# Mutating a nanobody against a Scyliorhinus interleukin-4-like protein

The target was the interleukin-4-like protein of Scyliorhinus: MSQALKAVILLFILASVKCKFQTALKEVIQDLSEEKISCGDTMIHNVDFRMHKCANVSEVFCKAAKALGNIIHNHNCQQFNVFRMYVQTTAIGQNINCTVNEDEEVDLNTFLRGLRIFSKFVRRNSCKL

The starting nanobody, numbered sequentially along its chain, was: QVQLQESGGGLVQPGGSLRLSCAASGTTLSIYGLGWYRQAPGKERELVASILLGNDTKYAESVEGRFTISRDNVKNTLYLQMNSLKPEDTAMYYCRDFLTDSWGQGTQVTVSS

Structure prediction before any mutation:
Amino acid sequence: MSQALKAVILLFILASVKCKFQTALKEVIQDLSEEKISCGDTMIHNVDFRMHKCANVSEVFCKAAKALGNIIHNHNCQQFNVFRMYVQTTAIGQNINCTVNEDEEVDLNTFLRGLRIFSKFVRRNSCKL
Amino acid sequence: QVQLQESGGGLVQPGGSLRLSCAASGTTLSIYGLGWYRQAPGKERELVASILLGNDTKYAESVEGRFTISRDNVKNTLYLQMNSLKPEDTAMYYCRDFLTDSWGQGTQVTVSS
């Protein structure tokens, strides 16, 4: 395979990954905008969504995915939006290992508001993974 | 819109094993997130096992250690291996694609002596 063909194939792969990230990010923002979450009072492990620059985007989404994953088997939290957010945050935060602080909790409504604000920041600033 | 089909249910004695399959037709199962649910008569449908990207698996406490969720991307099939089955595992079992909110029609599992 020629060097030029390898370079073209790599460029197509990179463009595909970027499109999937942007699509997942849009869907997280939209899901958080559209429906009331009936299990909003459920306690979830806290994630620090306060970020003033694009550093650690993958880590923040990885932590969000782990926190959401801990509550998906809660019978009162079976809404599709919660599950889709879990899937989308997992997709964005893939390929890294992260830990959450299991000693700090917030209610799910507060968590989701932080996630939405952070997701909007990431999108507006064209942050990269 | 039914894109998923479960199979592999049946009648089995306590302590026995079954393997459930969920196949997609006309589309590919999502690589992002899939799950198995069950619904016993008179009960609400509950999430039994989930598998996310990177083979991140989680289980309901009642089945942990006995059930194993897995995915074969070549066959485009989701599996649930159920071992050490108990009468309380009797239910209709459903697969779900979390990205599209697609469900199958269900396959019955009955555990009785």

All structures and outcomes here are model predictions, and none has been checked by experiment.

## Round 1: Leu53→Phe, Arg96→Tyr

Leu53→Phe in CDR2 and Arg96→Tyr in CDR3 greatly improved predicted binding, and both were kept. The starting nanobody had no reliable placement. Now its Phe53 lay against target Thr90, and its Tyr96 against target Phe80. The rings plausibly supplied useful nonpolar surface, though their contributions could not be separated.

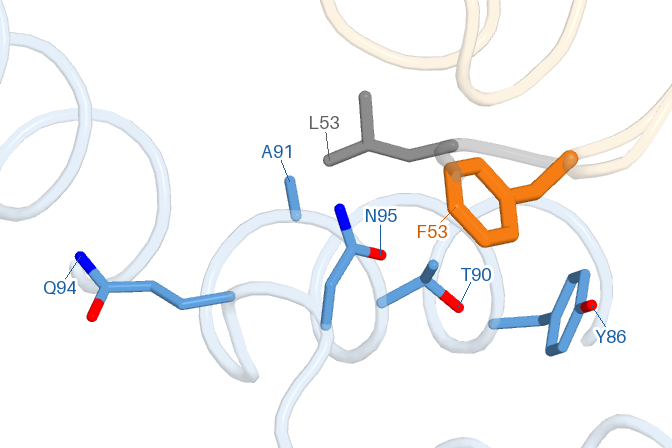
Leu53→Phe near target Tyr86, Thr90 and Ala91, with the old side chain gray, the new one orange and target residues blue. The close-ups each come from a single predicted structure, whose polar contacts are dashed; only those that persist from model to model count as bonds in the text.

## Round 2: Gly33→Tyr, Tyr96→Arg

With Gly33→Tyr in CDR1 and Tyr96→Arg, the nanobody was predicted to bind far worse than the best design so far. No dependable pose emerged. Gly33 had grazed target Val87, perhaps leaving little room for a ring, while arginine put a charge where Tyr96 had met target Phe80.

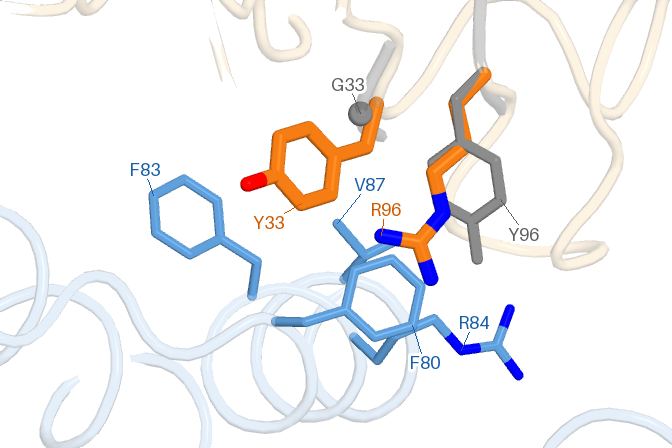
Gly33→Tyr and Tyr96→Arg overlaid on the earlier pose, beside target Phe80 and Val87.

## Round 3: Leu52→Trp

Leu52→Trp in CDR2 underperformed badly in silico. The leucine had nestled against target Phe83 and Tyr86, whereas the mutant could not be placed reliably. An indole was probably too bulky there.

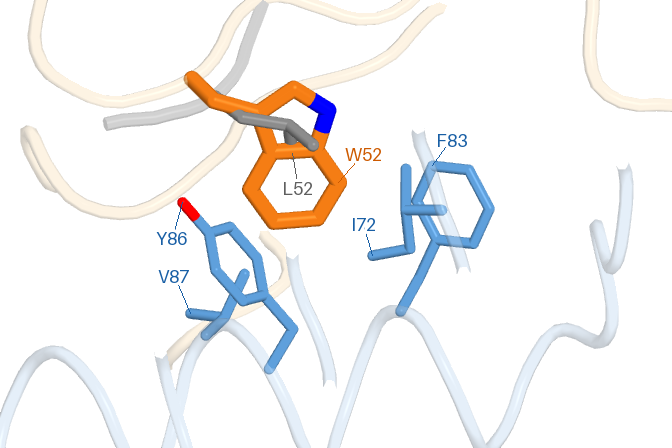
Leu52→Trp overlaid on the earlier pose, beside target Phe83 and Tyr86.

## Round 4: Tyr96→Glu, Phe98→Val, Leu99→Asn

Tyr96→Glu, Phe98→Val and Leu99→Asn, all in CDR3, sharply reduced predicted binding. Tyr96 had touched target Phe80, Phe98 had covered Phe80, Phe83, Arg84 and Val87, and Leu99 had also met Val87. Removing so much hydrophobic surface at once may explain why the pose dissolved.

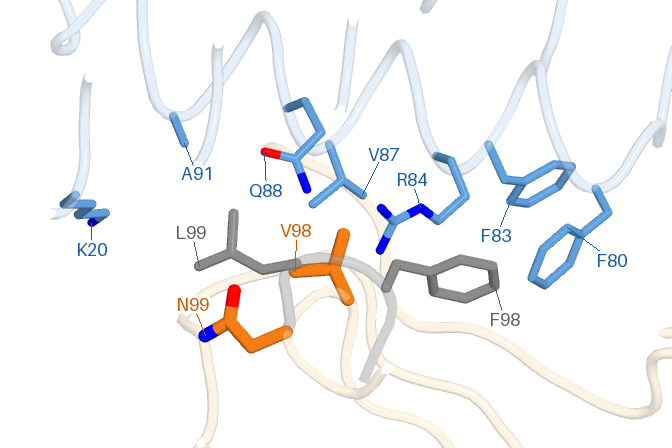
Phe98→Val and Leu99→Asn overlaid on the earlier pose, beside target Phe83, Arg84 and Val87.

## Round 5: Tyr32→Thr, Leu99→Asp

Pairing Tyr32→Thr in CDR1 with Leu99→Asp also gave far worse predicted binding. The model found no settled complex. Threonine may have been too short to replace Tyr32 against target Thr90 and Ala91, and a carboxylate is a poor neighbor for target Val87.

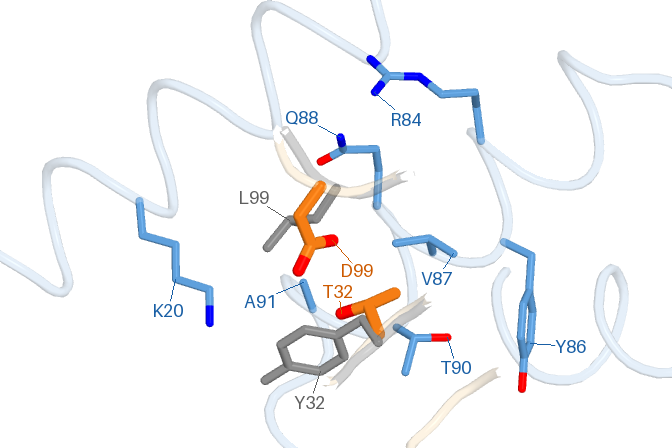
Leu99→Asp and Tyr32→Thr overlaid on the earlier pose, beside target Val87, Thr90 and Ala91.

## Round 6: Phe53→Leu, Tyr96→Arg, Asp101→Asn

Phe53→Leu, Tyr96→Arg and Asp101→Asn in CDR3 together underperformed by a wide margin in silico. Asp101 had rested on target Arg84 but near the like-charged target Glu27, so neutralizing it could cut either way. The other mutations undid round 1, and the placement became uncertain again.

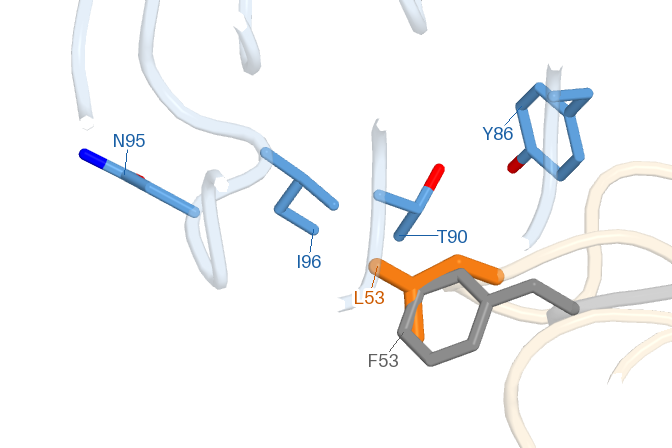
Phe53→Leu near target Tyr86, Thr90 and Ile96.

## Round 7: Tyr32→Leu

Tyr32→Leu alone was predicted to bind much worse. The pose was lost, suggesting that hydrophobicity was not enough against target Thr90 and Ala91. The tyrosine's flat shape, reach or hydroxyl probably mattered.

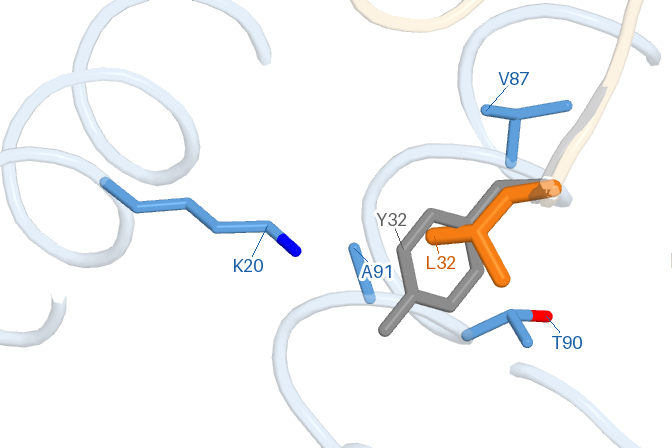
Tyr32→Leu overlaid on the earlier pose, beside target Thr90 and Ala91.

## Round 8: Leu52→Phe

Predicted binding fell steeply with Leu52→Phe. Like tryptophan, phenylalanine gave no credible complex. The space beside target Phe83 and Tyr86 apparently suited a branched aliphatic side chain better than a rigid ring.

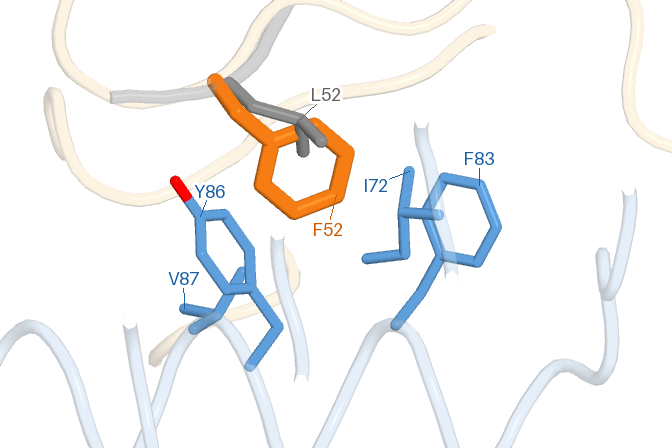
Leu52→Phe overlaid on the earlier pose, beside target Phe83 and Tyr86.

## Round 9: Gly33→Ile, Phe53→Gln

Gly33→Ile with Phe53→Gln greatly reduced predicted binding. Isoleucine added bulk near target Val87, while glutamine removed the ring that had lain on target Thr90. Either could have cost the nanobody its stable placement.

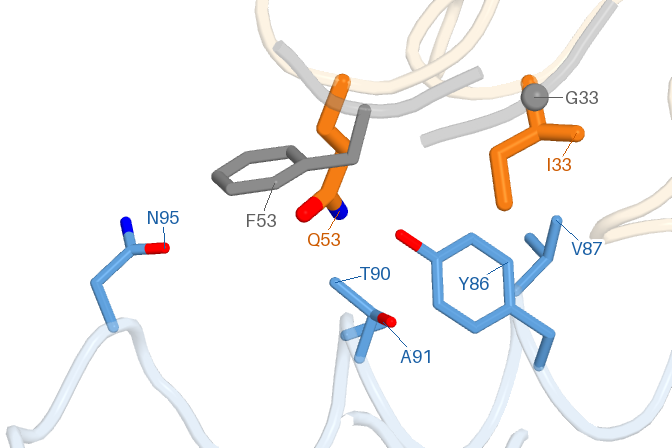
Gly33→Ile and Phe53→Gln overlaid on the earlier pose, beside target Val87 and Thr90.

## Round 10: Ser50→Leu

Ser50→Leu in CDR2 outperformed the best design so far in silico and replaced it. Serine had only brushed target Phe83, whereas leucine packed against the ring. Binder Leu52 gave up its own contact with Phe83, so the gain may have reflected a better fit around that residue.

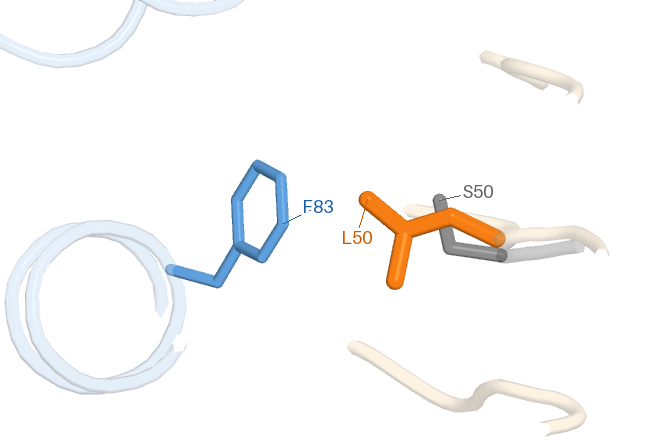
Ser50→Leu beside target Phe83.

## Round 11: Tyr32→Met, Gly33→Val

Tyr32→Met and Gly33→Val left predicted binding far weaker. By now Tyr32 lay against target Thr90, Ala91 and Gln94, and hydrogen-bonded to Gln94. Methionine lacked its ring and hydroxyl, and valine may have crowded target Val87. No convincing pose remained.

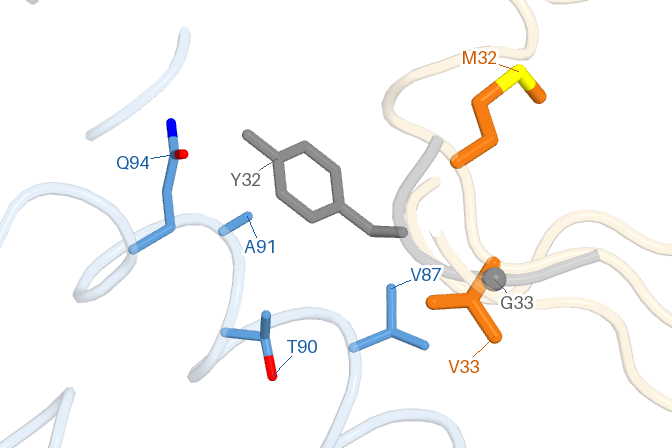
Tyr32→Met and Gly33→Val overlaid on the earlier pose, beside target Val87, Thr90 and Gln94.

## Round 12: Tyr32→Leu, Leu52→Ile, Tyr96→Gly

The combination of Tyr32→Leu, Leu52→Ile and Tyr96→Gly underperformed heavily in silico. Leu32 had already abolished the pose in round 7, and glycine removed the ring facing target Phe80. The loss of placement therefore said little about isoleucine against target Tyr86.

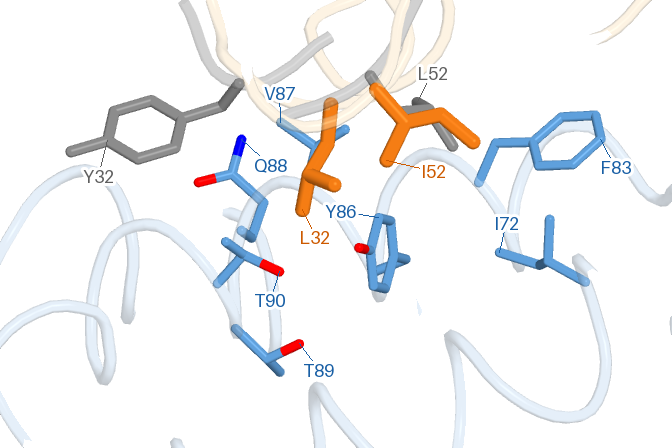
Tyr32→Leu and Leu52→Ile overlaid on the earlier pose, beside target Tyr86 and Thr90.

## Round 13: Tyr32→Phe, Phe98→Leu, Leu99→Val

Tyr32→Phe, Phe98→Leu and Leu99→Val were together predicted to bind far worse. Although each was conservative, the complex became ill-defined. Losing the hydroxyl near target Gln94 may have contributed, as may the smaller side chains around target Val87.

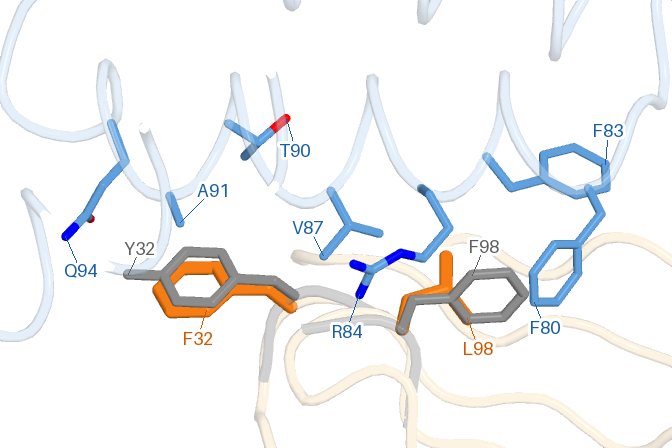
Phe98→Leu and Tyr32→Phe overlaid on the earlier pose, beside target Phe83, Val87 and Gln94.

## Round 14: Phe53→Arg

Phe53→Arg reduced predicted binding. A pose survived, but arginine only skimmed target Thr90 and Gln94, where phenylalanine had sat firmly on Thr90. The ring probably covered the threonine better than a flexible, charged chain could.

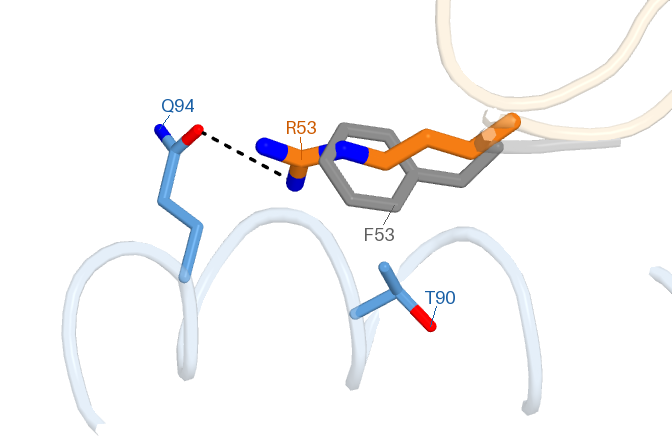
Phe53→Arg beside target Thr90 and Gln94.

## Round 15: Tyr32→Arg

Tyr32→Arg was predicted to bind much worse. Despite its length and hydrogen-bond donors, arginine gave no reliable complex. Together with the leucine result, this suggested that the surface around target Thr90 and Ala91 preferred an aromatic ring.

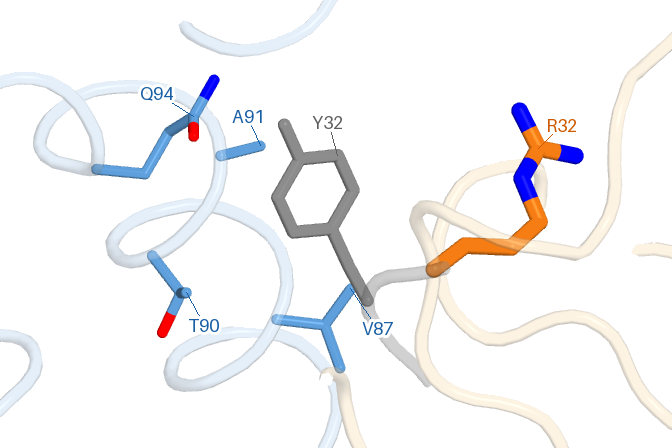
Tyr32→Arg overlaid on the earlier pose, beside target Thr90, Ala91 and Gln94.

## Round 16: Phe98→Gly, Leu99→Lys

Phe98→Gly with Leu99→Lys underperformed substantially in silico. Glycine kept only glancing contact with target Arg84, Val87 and Gln88, while lysine preserved the packing on Val87 and the backbone hydrogen bond to Gln88. The nanobody shifted, so that its Tyr96 reached target Phe83 but its Tyr32 left target Ala91 and Gln94. Those gains apparently did not offset the losses.

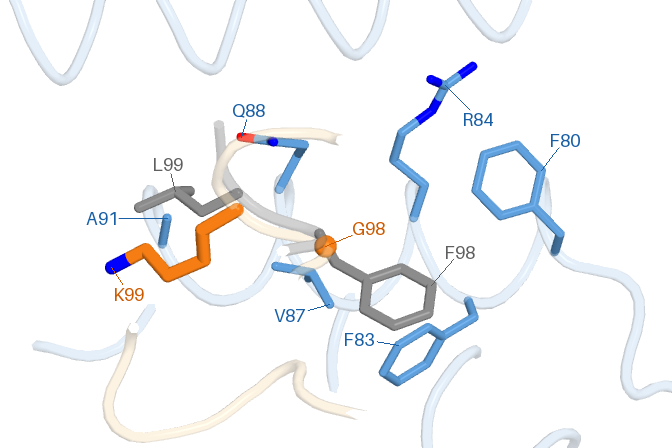
Phe98→Gly and Leu99→Lys beside target Phe83, Arg84, Val87 and Gln88.

## Round 17: Ile31→Pro, Leu50→Ser, Phe98→Gly

Ile31→Pro in CDR1, Leu50→Ser and Phe98→Gly improved predicted binding, and all were carried forward. The pose shifted. The restored Ser50 hydrogen-bonded to target His73 and packed on Phe83, while Gly98 lost the ring's packing but kept the backbone hydrogen bond to target Arg84.

The framework also moved. Binder Tyr37 left target Phe80 to meet Phe83 and hydrogen-bond with Asn81, and binder Glu44 reached target Gln79. Binder Tyr32 let go of target Gln94.

Position 31 made no lasting contact before or after, so any effect of proline was presumably indirect. Since Gly98 also appeared in round 16, its value seemed to depend on context, and no single mutation could be credited.

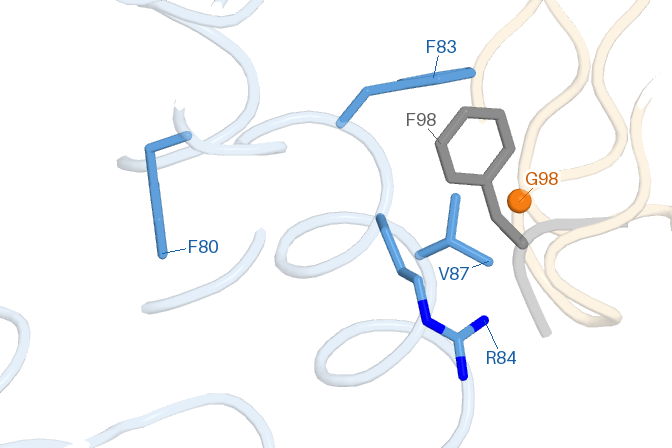
Phe98→Gly beside target Phe80, Phe83, Arg84 and Val87.

## Round 18: Leu34→Met, Leu52→Tyr

Leu34→Met in CDR1 and Leu52→Tyr greatly reduced predicted binding. Leu34 had scarcely reached target Phe83, whereas Leu52 had packed against target Ile72 and Tyr86. The loss of a defined pose echoed the earlier rings at position 52, although methionine may have contributed.

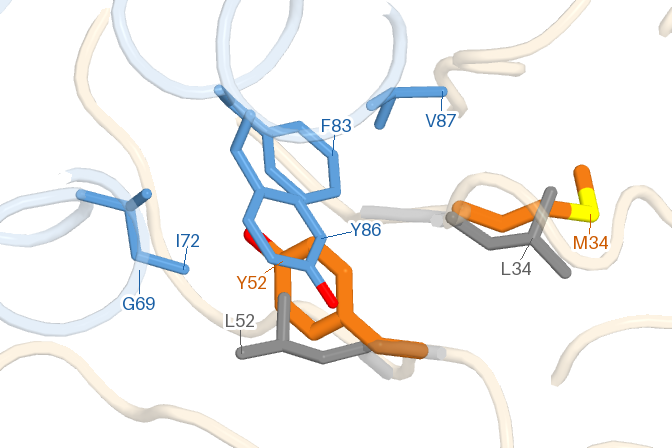
Leu52→Tyr and Leu34→Met overlaid on the earlier pose, beside target Ile72, Phe83 and Tyr86.

## The final design and what the target wants

The best design overall came from round 17: QVQLQESGGGLVQPGGSLRLSCAASGTTLSPYGLGWYRQAPGKERELVASILFGNDTKYAESVEGRFTISRDNVKNTLYLQMNSLKPEDTAMYYCYDGLTDSWGQGTQVTVSS

It carried Ile31→Pro, Leu53→Phe, Arg96→Tyr and Phe98→Gly, had a confidently modelled interface, and was predicted to bind far better than the start.

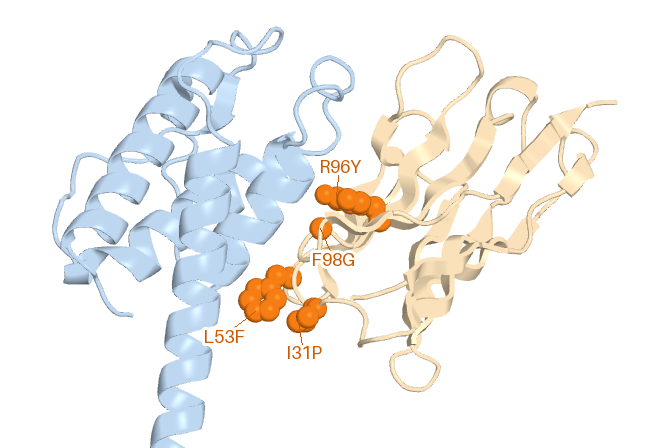
The final complex, with the target pale blue, the nanobody pale orange and side chains differing from the start as orange spheres.

The predictions favored covering the target helix from Phe83 to Ala91 with aromatic and aliphatic side chains. On the binder, that meant Tyr32 over target Thr90 and Ala91, Phe53 over Thr90 and Ile96, Leu52 against Ile72 and Tyr86, and Leu99 on Val87. Binder Tyr37 and Tyr96 each packed on target Phe83 and hydrogen-bonded to Asn81.

Polar contacts completed the modelled interface. The backbone of binder Gly98 and Leu99 engaged target Arg84. Binder Ser50 and the backbone contacts of Leu47, Lys58 and Ala60 held target His73, while Glu44 bonded to target Gln79. The preferred residues at binder positions 50 and 98 appeared to depend on the pose, so they are best explored together.

The predictions argued most clearly against rings at binder position 52, leucine or arginine at 32, and arginine at 53. They also favored keeping Gly33, Tyr96 and Leu99, though replacements there were only tried alongside other mutations.